# Nanobody variants against a halobacterial DUF7718 protein

The target, a DUF7718 domain-containing protein from Halobacteria: MTGAGDDVQYFDWVEYPHARVRVEIDKSEGRVTRFVVQLERLVNNEWSEVVRFDHEPKNPNGHDITEEGLHMDVYRESKKARVKDDFPPVPLSDAPRYCITYIRKNADQLLRRFEQWHDLNDPTTR

The starting nanobody, numbered sequentially along the chain: QVQLVESGGGLVQAGGSLRLSCAASGYTVSTYDTGWFRQAPGKEREGVAAMESYGGITLYADSVKGRFTISRDKGKNTVYLQMDSLKPEDTATYYCAAGRYSFGFGGFDQWGQGTQVTVSS

Predicted starting complex, target first:
Amino acid sequence: MTGAGDDVQYFDWVEYPHARVRVEIDKSEGRVTRFVVQLERLVNNEWSEVVRFDHEPKNPNGHDITEEGLHMDVYRESKKARVKDDFPPVPLSDAPRYCITYIRKNADQLLRRFEQWHDLNDPTTR
Amino acid sequence: QVQLVESGGGLVQAGGSLRLSCAASGYTVSTYDTGWFRQAPGKEREGVAAMESYGGITLYADSVKGRFTISRDKGKNTVYLQMDSLKPEDTATYYCAAGRYSFGFGGFDQWGQGTQVTVSS
Repeated sequence: MTGAGDDVQYFDWVEYPHARVRVEIDKSEGRVTRFVVQLERLVNNEWSEVVRFDHEPKNPNGHDITEEGLHMDVYRESKKARVKDDFPPVPLSDAPRYCITYIRKNADQLLRRFEQWHDLNDPTTR
Repeated sequence: QVQLVESGGGLVQAGGSLRLSCAASGYTVSTYDTGWFRQAPGKEREGVAAMESYGGITLYADSVKGRFTISRDKGKNTVYLQMDSLKPEDTATYYCAAGRYSFGFGGFDQWGQGTQVTVSS
């Protein structure tokens, strides 16, 4: 079994019930070929991007971290507002773990900034 | 080839204790995140306890905090679940799981066959 049997796709809570991480990892012959690691926040009953890391070399709107290095897209009002690109060199095989760890360590700051930008008073009431 | 084999399940009275073991082969417990999950008949499988490979940081479901302890023995390549103060609600098939890219109870993609735990009142 190749491809779909090795792939990883899930979300899990960062702050129930309004914030989660989405992880998608595609593999071929045991090697990572694509990934998305994305922090999401529920806004008006729709999941909105907060920050996104990706390696999607076949997607014209995606990143290729083997050429560009790791990039974090930062979203505001459902649009890519800026890109953070000052990450250390990270091999593709380690990159999904690095991104997951980054989000775990920084989730509170990323969410509070996002909520401030979107005038969200309290995650439990919005 | 990754294999996970659970053992230590059984029948125990409420208030009792059991220790589950998960012997791993095909990788080491220091390179994969490890977790324990359970599933009662007619219910969704749920996370019980997890341990990150790096640093050994642990996570527990609220329903088992203070009663269950996940641990590992790197020399034996084995992960344990110590279950104390057992309740009938803990009755389930318990599964050991492993993954390299977990977050919380998500991202576990290697699974054992399960061991039954039955807690009688």

All structures and binding outcomes here were computed, not measured.

1. The first variant was E52L+R100Y. In CDR2, E52 formed a salt bridge with target R104, while in CDR3 the backbone of R100 hydrogen-bonded to target R97. With these mutations, the binder was predicted to bind far more avidly, and this became the working design. L52 only grazed target R104, but Y100 kept the backbone bond and added packing and further hydrogen bonding to target R97. Binder Y54 settled against target R97, Y98 and T101, while binder Y101 lost its bond to target S93. Replacing a positive charge beside an arginine with an aromatic ring plausibly helped, though neither mutation was tested alone.

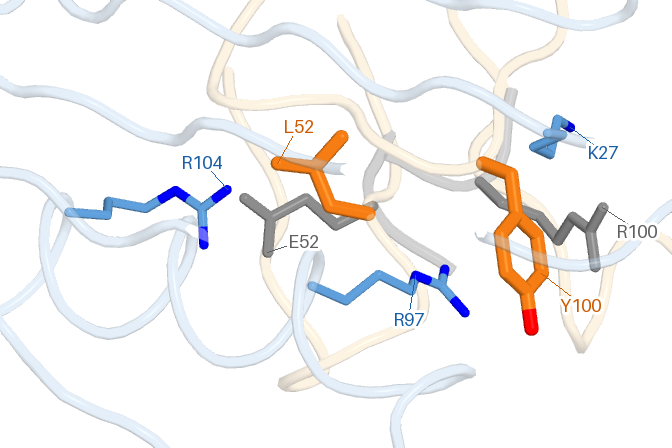
E52L+R100Y near target K27, R97 and R104, with old side chains gray, new ones orange and target residues blue. Each close-up shows one of several predicted models, with close polar atoms joined by dashes; a bond that most other predictions lack is treated as absent in the text.

2. Next came S102L+F103R+G107E, all in CDR3. S102 made a backbone hydrogen bond to target R104, and G107 brushed target Y10. F103 bonded through its backbone to both and lay among target Y10, D12, V14, V21, I100, I103 and R104. Given these mutations, the binder was expected to bind far worse. No reliable pose emerged. Putting a charge into the largely hydrophobic pocket between the target's strands and helix was a likely cause.

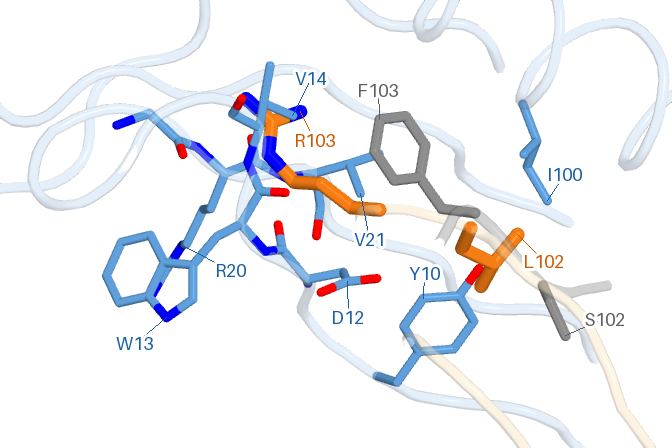
F103R and S102L, overlaid on the earlier pose near target Y10, V14, V21 and I100.

3. L52I+S102A+F103W altered the light contact with target R104, the serine bonded to that arginine, and the pocket phenylalanine. Against the working design, the prediction came out worse. I52 still grazed target R104, and A102 lost the backbone bond. W103 kept the phenylalanine's contacts and added a hydrogen bond to the backbone of target W13. The larger ring could evidently be accommodated, and the contacts did not clearly explain the decline.

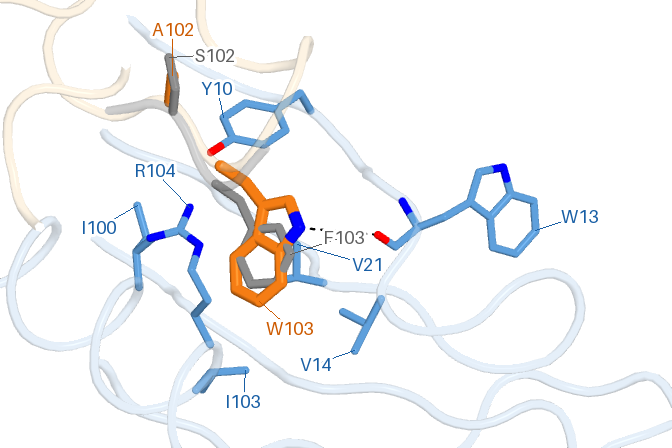
F103W and S102A with target Y10, W13, V14, I100 and R104.

4. L52F+F103T enlarged the residue at the edge of target R104 and shrank the one in the pocket. The calculation suggested much poorer binding. The pose shifted, and F52 found no stable partner. T103 hydrogen-bonded to target R104 but no longer packed against target D12, V14, V21 or I103. Binder S102 lost its backbone bond to target R104, as did G104 and G106 to target D12. Threonine was probably too small to fill the pocket and hold the loop in place.

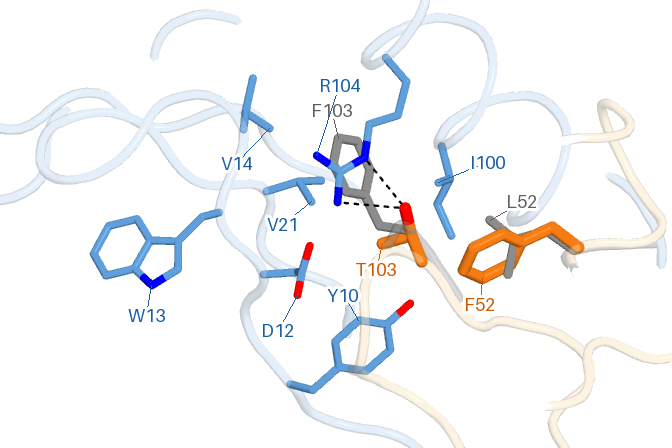
F103T and L52F with target Y10, D12, V14, V21 and R104.

5. In Y54F+S102P+F105I, the tyrosine had rested on target R97, Y98 and T101, while the backbones of S102 and F105 had bonded to target R104 and D12, respectively. So changed, the binder was predicted to bind far less avidly. It could not be placed with confidence. Proline restricts the backbone and lacks an amide hydrogen, so it may have distorted a loop that relied on main-chain bonding.

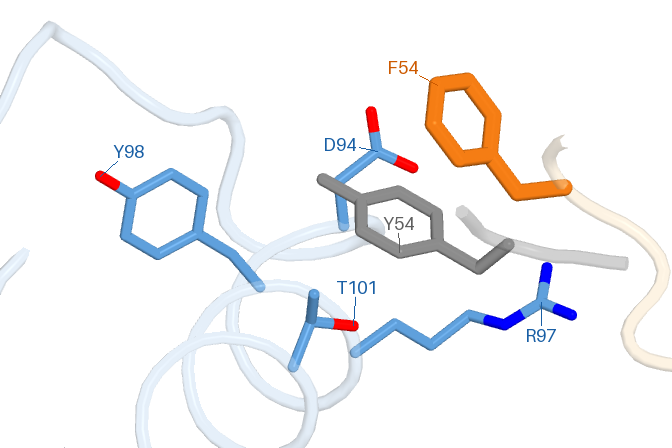
Y54F, overlaid on the earlier pose beside target R97, Y98 and T101.

6. F103D+F105L replaced the pocket ring and the nearby residue whose backbone bonded to target D12. Given this pair, the binder was expected to bind much worse. There was no dependable pose to inspect. Aspartate would be costly to bury among valines and isoleucines, and might also have been repelled by target D12.

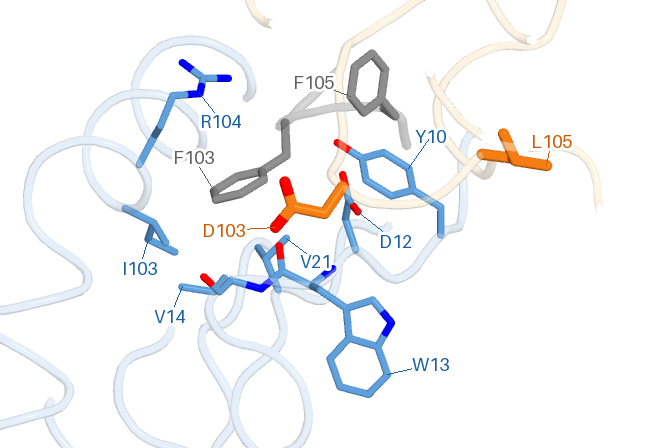
F103D+F105L, overlaid on the earlier pose near target D12, V14, V21 and I103.

7. F103Y+G106P added a hydroxyl to the pocket ring and replaced a glycine that bonded through its backbone to target D12. Relative to the working design, predicted binding was far worse. The complex was left uncertain. Proline could not donate a backbone hydrogen bond to the aspartate, and the hydroxyl may have lacked a partner in the pocket.

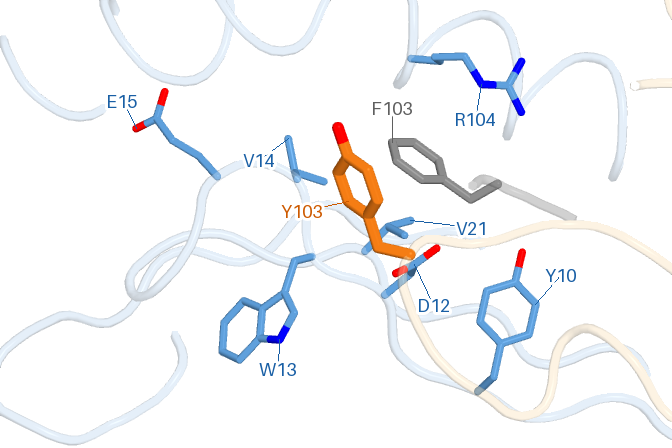
F103Y, overlaid on the earlier pose among target Y10, D12, V14 and V21.

8. Y100D+S102Y changed the tyrosine that packed against and hydrogen-bonded to target R97, along with the serine bonded to target R104. Modelling pointed to much poorer binding. No convincing arrangement was found. Aspartate might have paired with the arginine but offered no ring to pack against it, and tyrosine may have been too bulky for the serine's place.

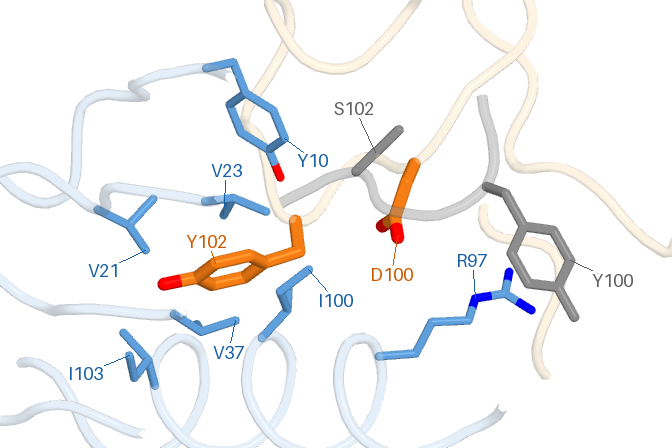
Y100D+S102Y, overlaid on the earlier pose near target Y10, R97 and I100.

9. Y54K+G104R involved the CDR2 ring on the target helix and a CDR3 glycine whose backbone bonded to target D12. With both mutations, the binder was predicted to bind far less avidly. Its position on the target was unresolved. Lysine would have traded aromatic packing for a positive charge near target R97, an unpromising exchange, though the new arginine may have contributed too.

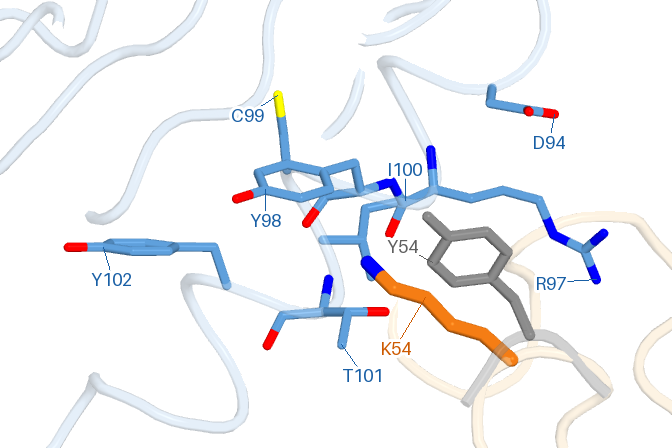
Y54K, overlaid on the earlier pose beside target R97, Y98 and T101.

10. Y100F+G104L removed the hydroxyl from the ring on target R97 and enlarged that same glycine beside target D12. Given these changes, the binder was expected to bind far worse. Again no trustworthy pose resulted. The hydroxyl may have been needed for bonding to the arginine, or leucine may have crowded the loop.

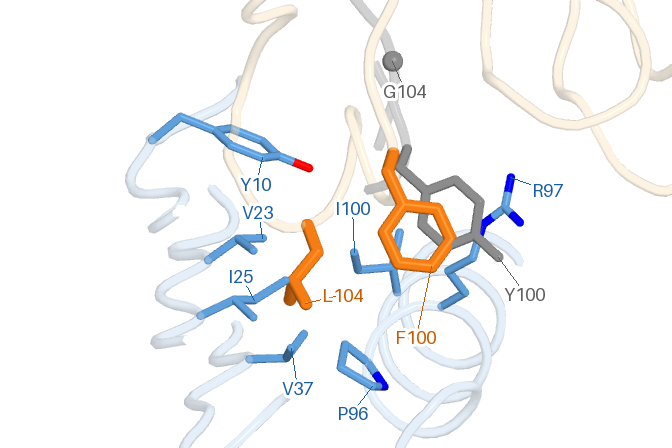
Y100F+G104L, overlaid on the earlier pose near target Y10, P96, R97 and I100.

11. D33Y+Y54F+Y100M changed the surroundings of target R97, which formed a salt bridge with D33 in CDR1 and packed against both tyrosines. The computed comparison with the working design came out far worse. The binder had no well-defined placement. Disturbing the arginine's partners all at once may have been too much, but no single mutation could be blamed.

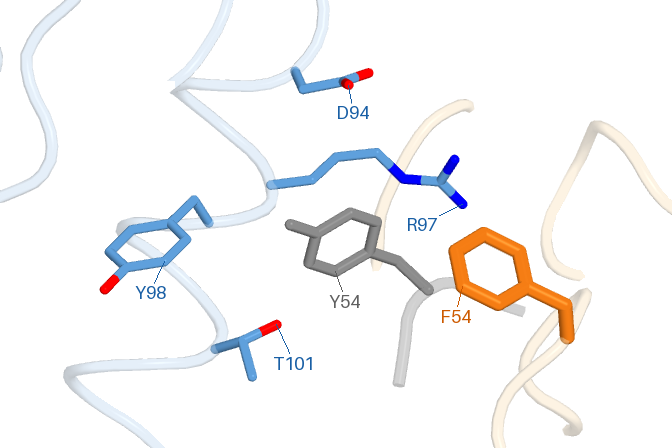
Y54F, overlaid on the earlier pose near target D94, R97, Y98 and T101.

12. Y100R+Y101D restored the original arginine in place of the ring on target R97 and changed its neighbor. Y101 had packed against target V8, I25, P96 and R97, with a backbone bond to target Y10. The calculation suggested much weaker binding. No credible pose remained. Since the starting design had docked with R100, suspicion fell mainly on the aspartate, a poor match for that largely nonpolar patch.

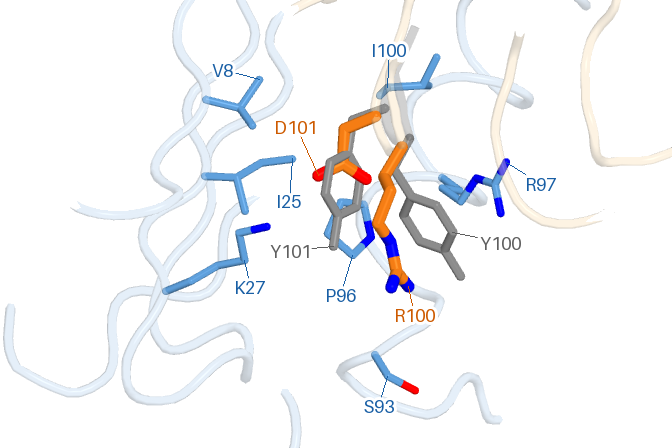
Y100R+Y101D, overlaid on the earlier pose among target V8, I25, P96 and R97.

13. Y100F+F105L paired two conservative mutations, at the tyrosine on target R97 and the phenylalanine whose backbone bonded to target D12. With them, the binder was predicted to bind far less avidly. The model gave no firm pose. Each mutation had now appeared in another unfavorable combination, so the hydroxyl at binder position 100, the ring at 105, or both may have mattered.

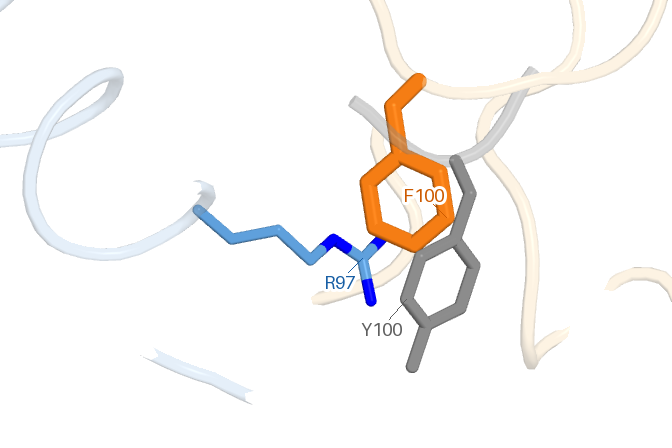
Y100F, overlaid on the earlier pose beside target R97.

14. Y101F+F103Y took a hydroxyl from the ring on target I25 and P96 and added one to the ring in the pocket. Given this exchange, the binder was expected to bind much worse. It could not be docked reliably. That was striking for such small changes. An unpaired hydroxyl in the pocket would fit both this variant and variant 7, but was not tested separately.

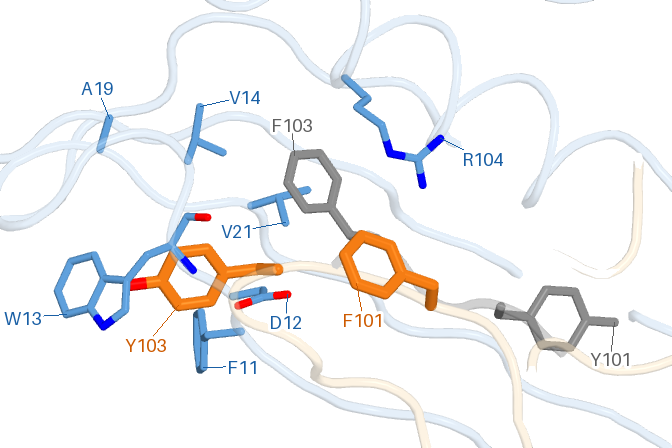
Y101F+F103Y, overlaid on the earlier pose near target D12, V14, V21 and R104.

15. S53Y+Y54S+F103Q replaced a CDR2 serine hydrogen-bonded to target R97, the adjacent ring on the helix, and the pocket phenylalanine. Set against the working design, the prediction was far worse. No clear binding mode emerged. A polar glutamine probably suited the pocket poorly, which left little to conclude about the CDR2 mutations.

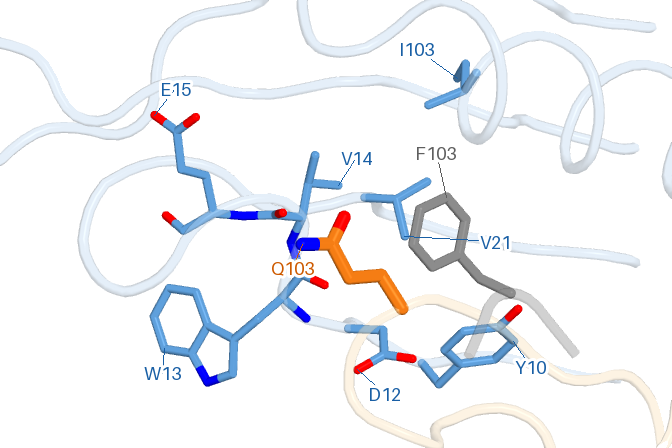
F103Q, overlaid on the earlier pose among target Y10, V14, V21 and I103.

16. D33S+S53F+G104A changed the aspartate salt-bridged to target R97, the serine hydrogen-bonded to it, and the glycine bonded to target D12. Modelling suggested better binding, and this became the working design. S33 made no lasting contact, but F53 packed against target R97 and I100, and A104 added packing on target D12 while keeping the backbone bond. Binder Y54 left target R97 and Y98, and binder S102 lost its bond to target R104. The added nonpolar contact seemingly outweighed these losses, although the credit belonged to the combination.

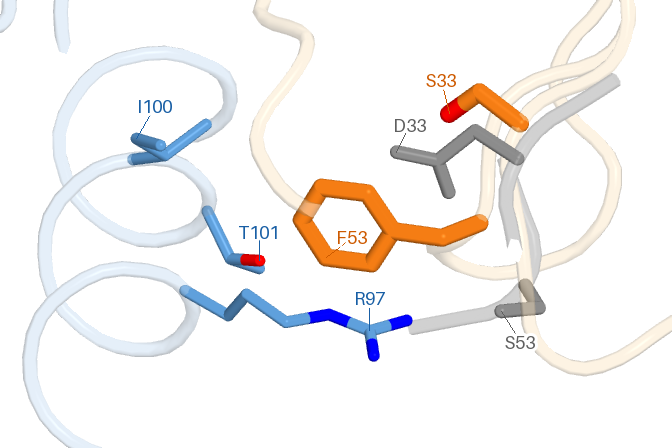
S53F and D33S with target R97, I100 and T101.

17. L52W+A104R enlarged the leucine, now packed against target R104, and the alanine on target D12. With these mutations, the binder was predicted to bind less avidly. W52 reached target T101 as well as R104, but binder F53 lost contact with target I100. The binder's new arginine kept the backbone bond to target D12 but lost the packing and formed no salt bridge. The extra bulk may have disturbed a closer fit.

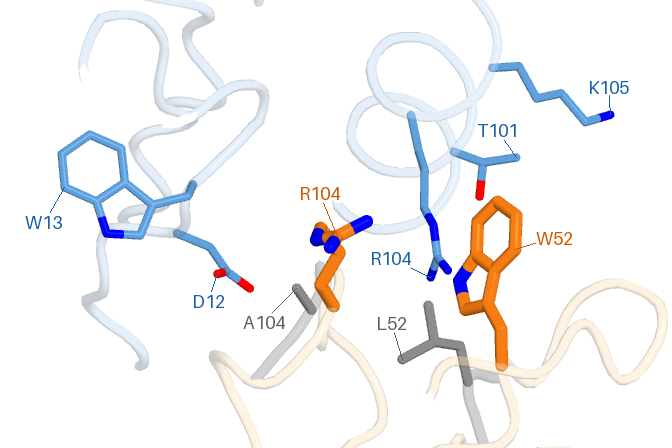
L52W+A104R with target D12, W13, T101, R104 and K105.

The best design was variant 16, which carried D33S+E52L+S53F+R100Y+G104A and was predicted to bind far better than the start: QVQLVESGGGLVQAGGSLRLSCAASGYTVSTYSTGWFRQAPGKEREGVAAMLFYGGITLYADSVKGRFTISRDKGKNTVYLQMDSLKPEDTATYYCAAGYYSFAFGGFDQWGQGTQVTVSS

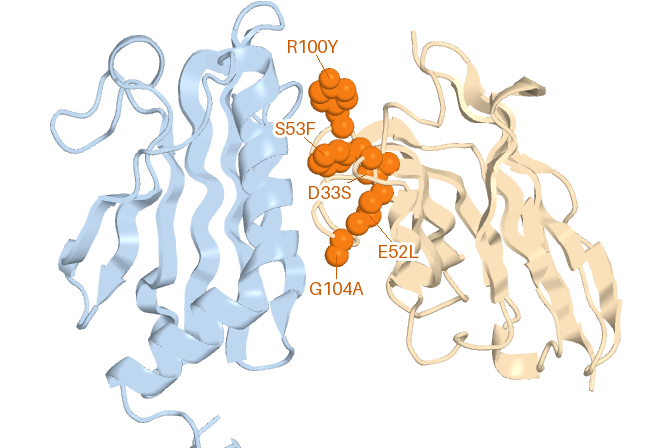
The final complex, with the target pale blue, the binder pale orange and side chains that differ from the start as orange spheres.

For this target, the predictions favored a CDR3 that set aromatic rings between the strands and helix while bonding through its backbone to target Y10, D12 and R104. Binder position 103 did best as phenylalanine, in the pocket lined by target V14, V21, I100 and I103. Tyrosine was favored at binder position 101, against target I25 and P96, and at 100, where it both packed against and hydrogen-bonded to target R97. Small residues suited binder positions 102, 104 and 106, with F105 retained in the stretch along target D12.

In CDR2, the predictions favored packing along the target helix, with binder L52 on target R104, F53 on target R97 and I100, and Y54 on target T101 and K105. The salt bridges from binder positions 33 and 52 appeared dispensable. The changes to avoid were charged or polar replacements for the CDR3 rings, prolines in that loop, and bulky residues at binder positions 52, 102 and 104. Because mutations always came in groups, these preferences remained inferences, with the most consistent support for keeping F103.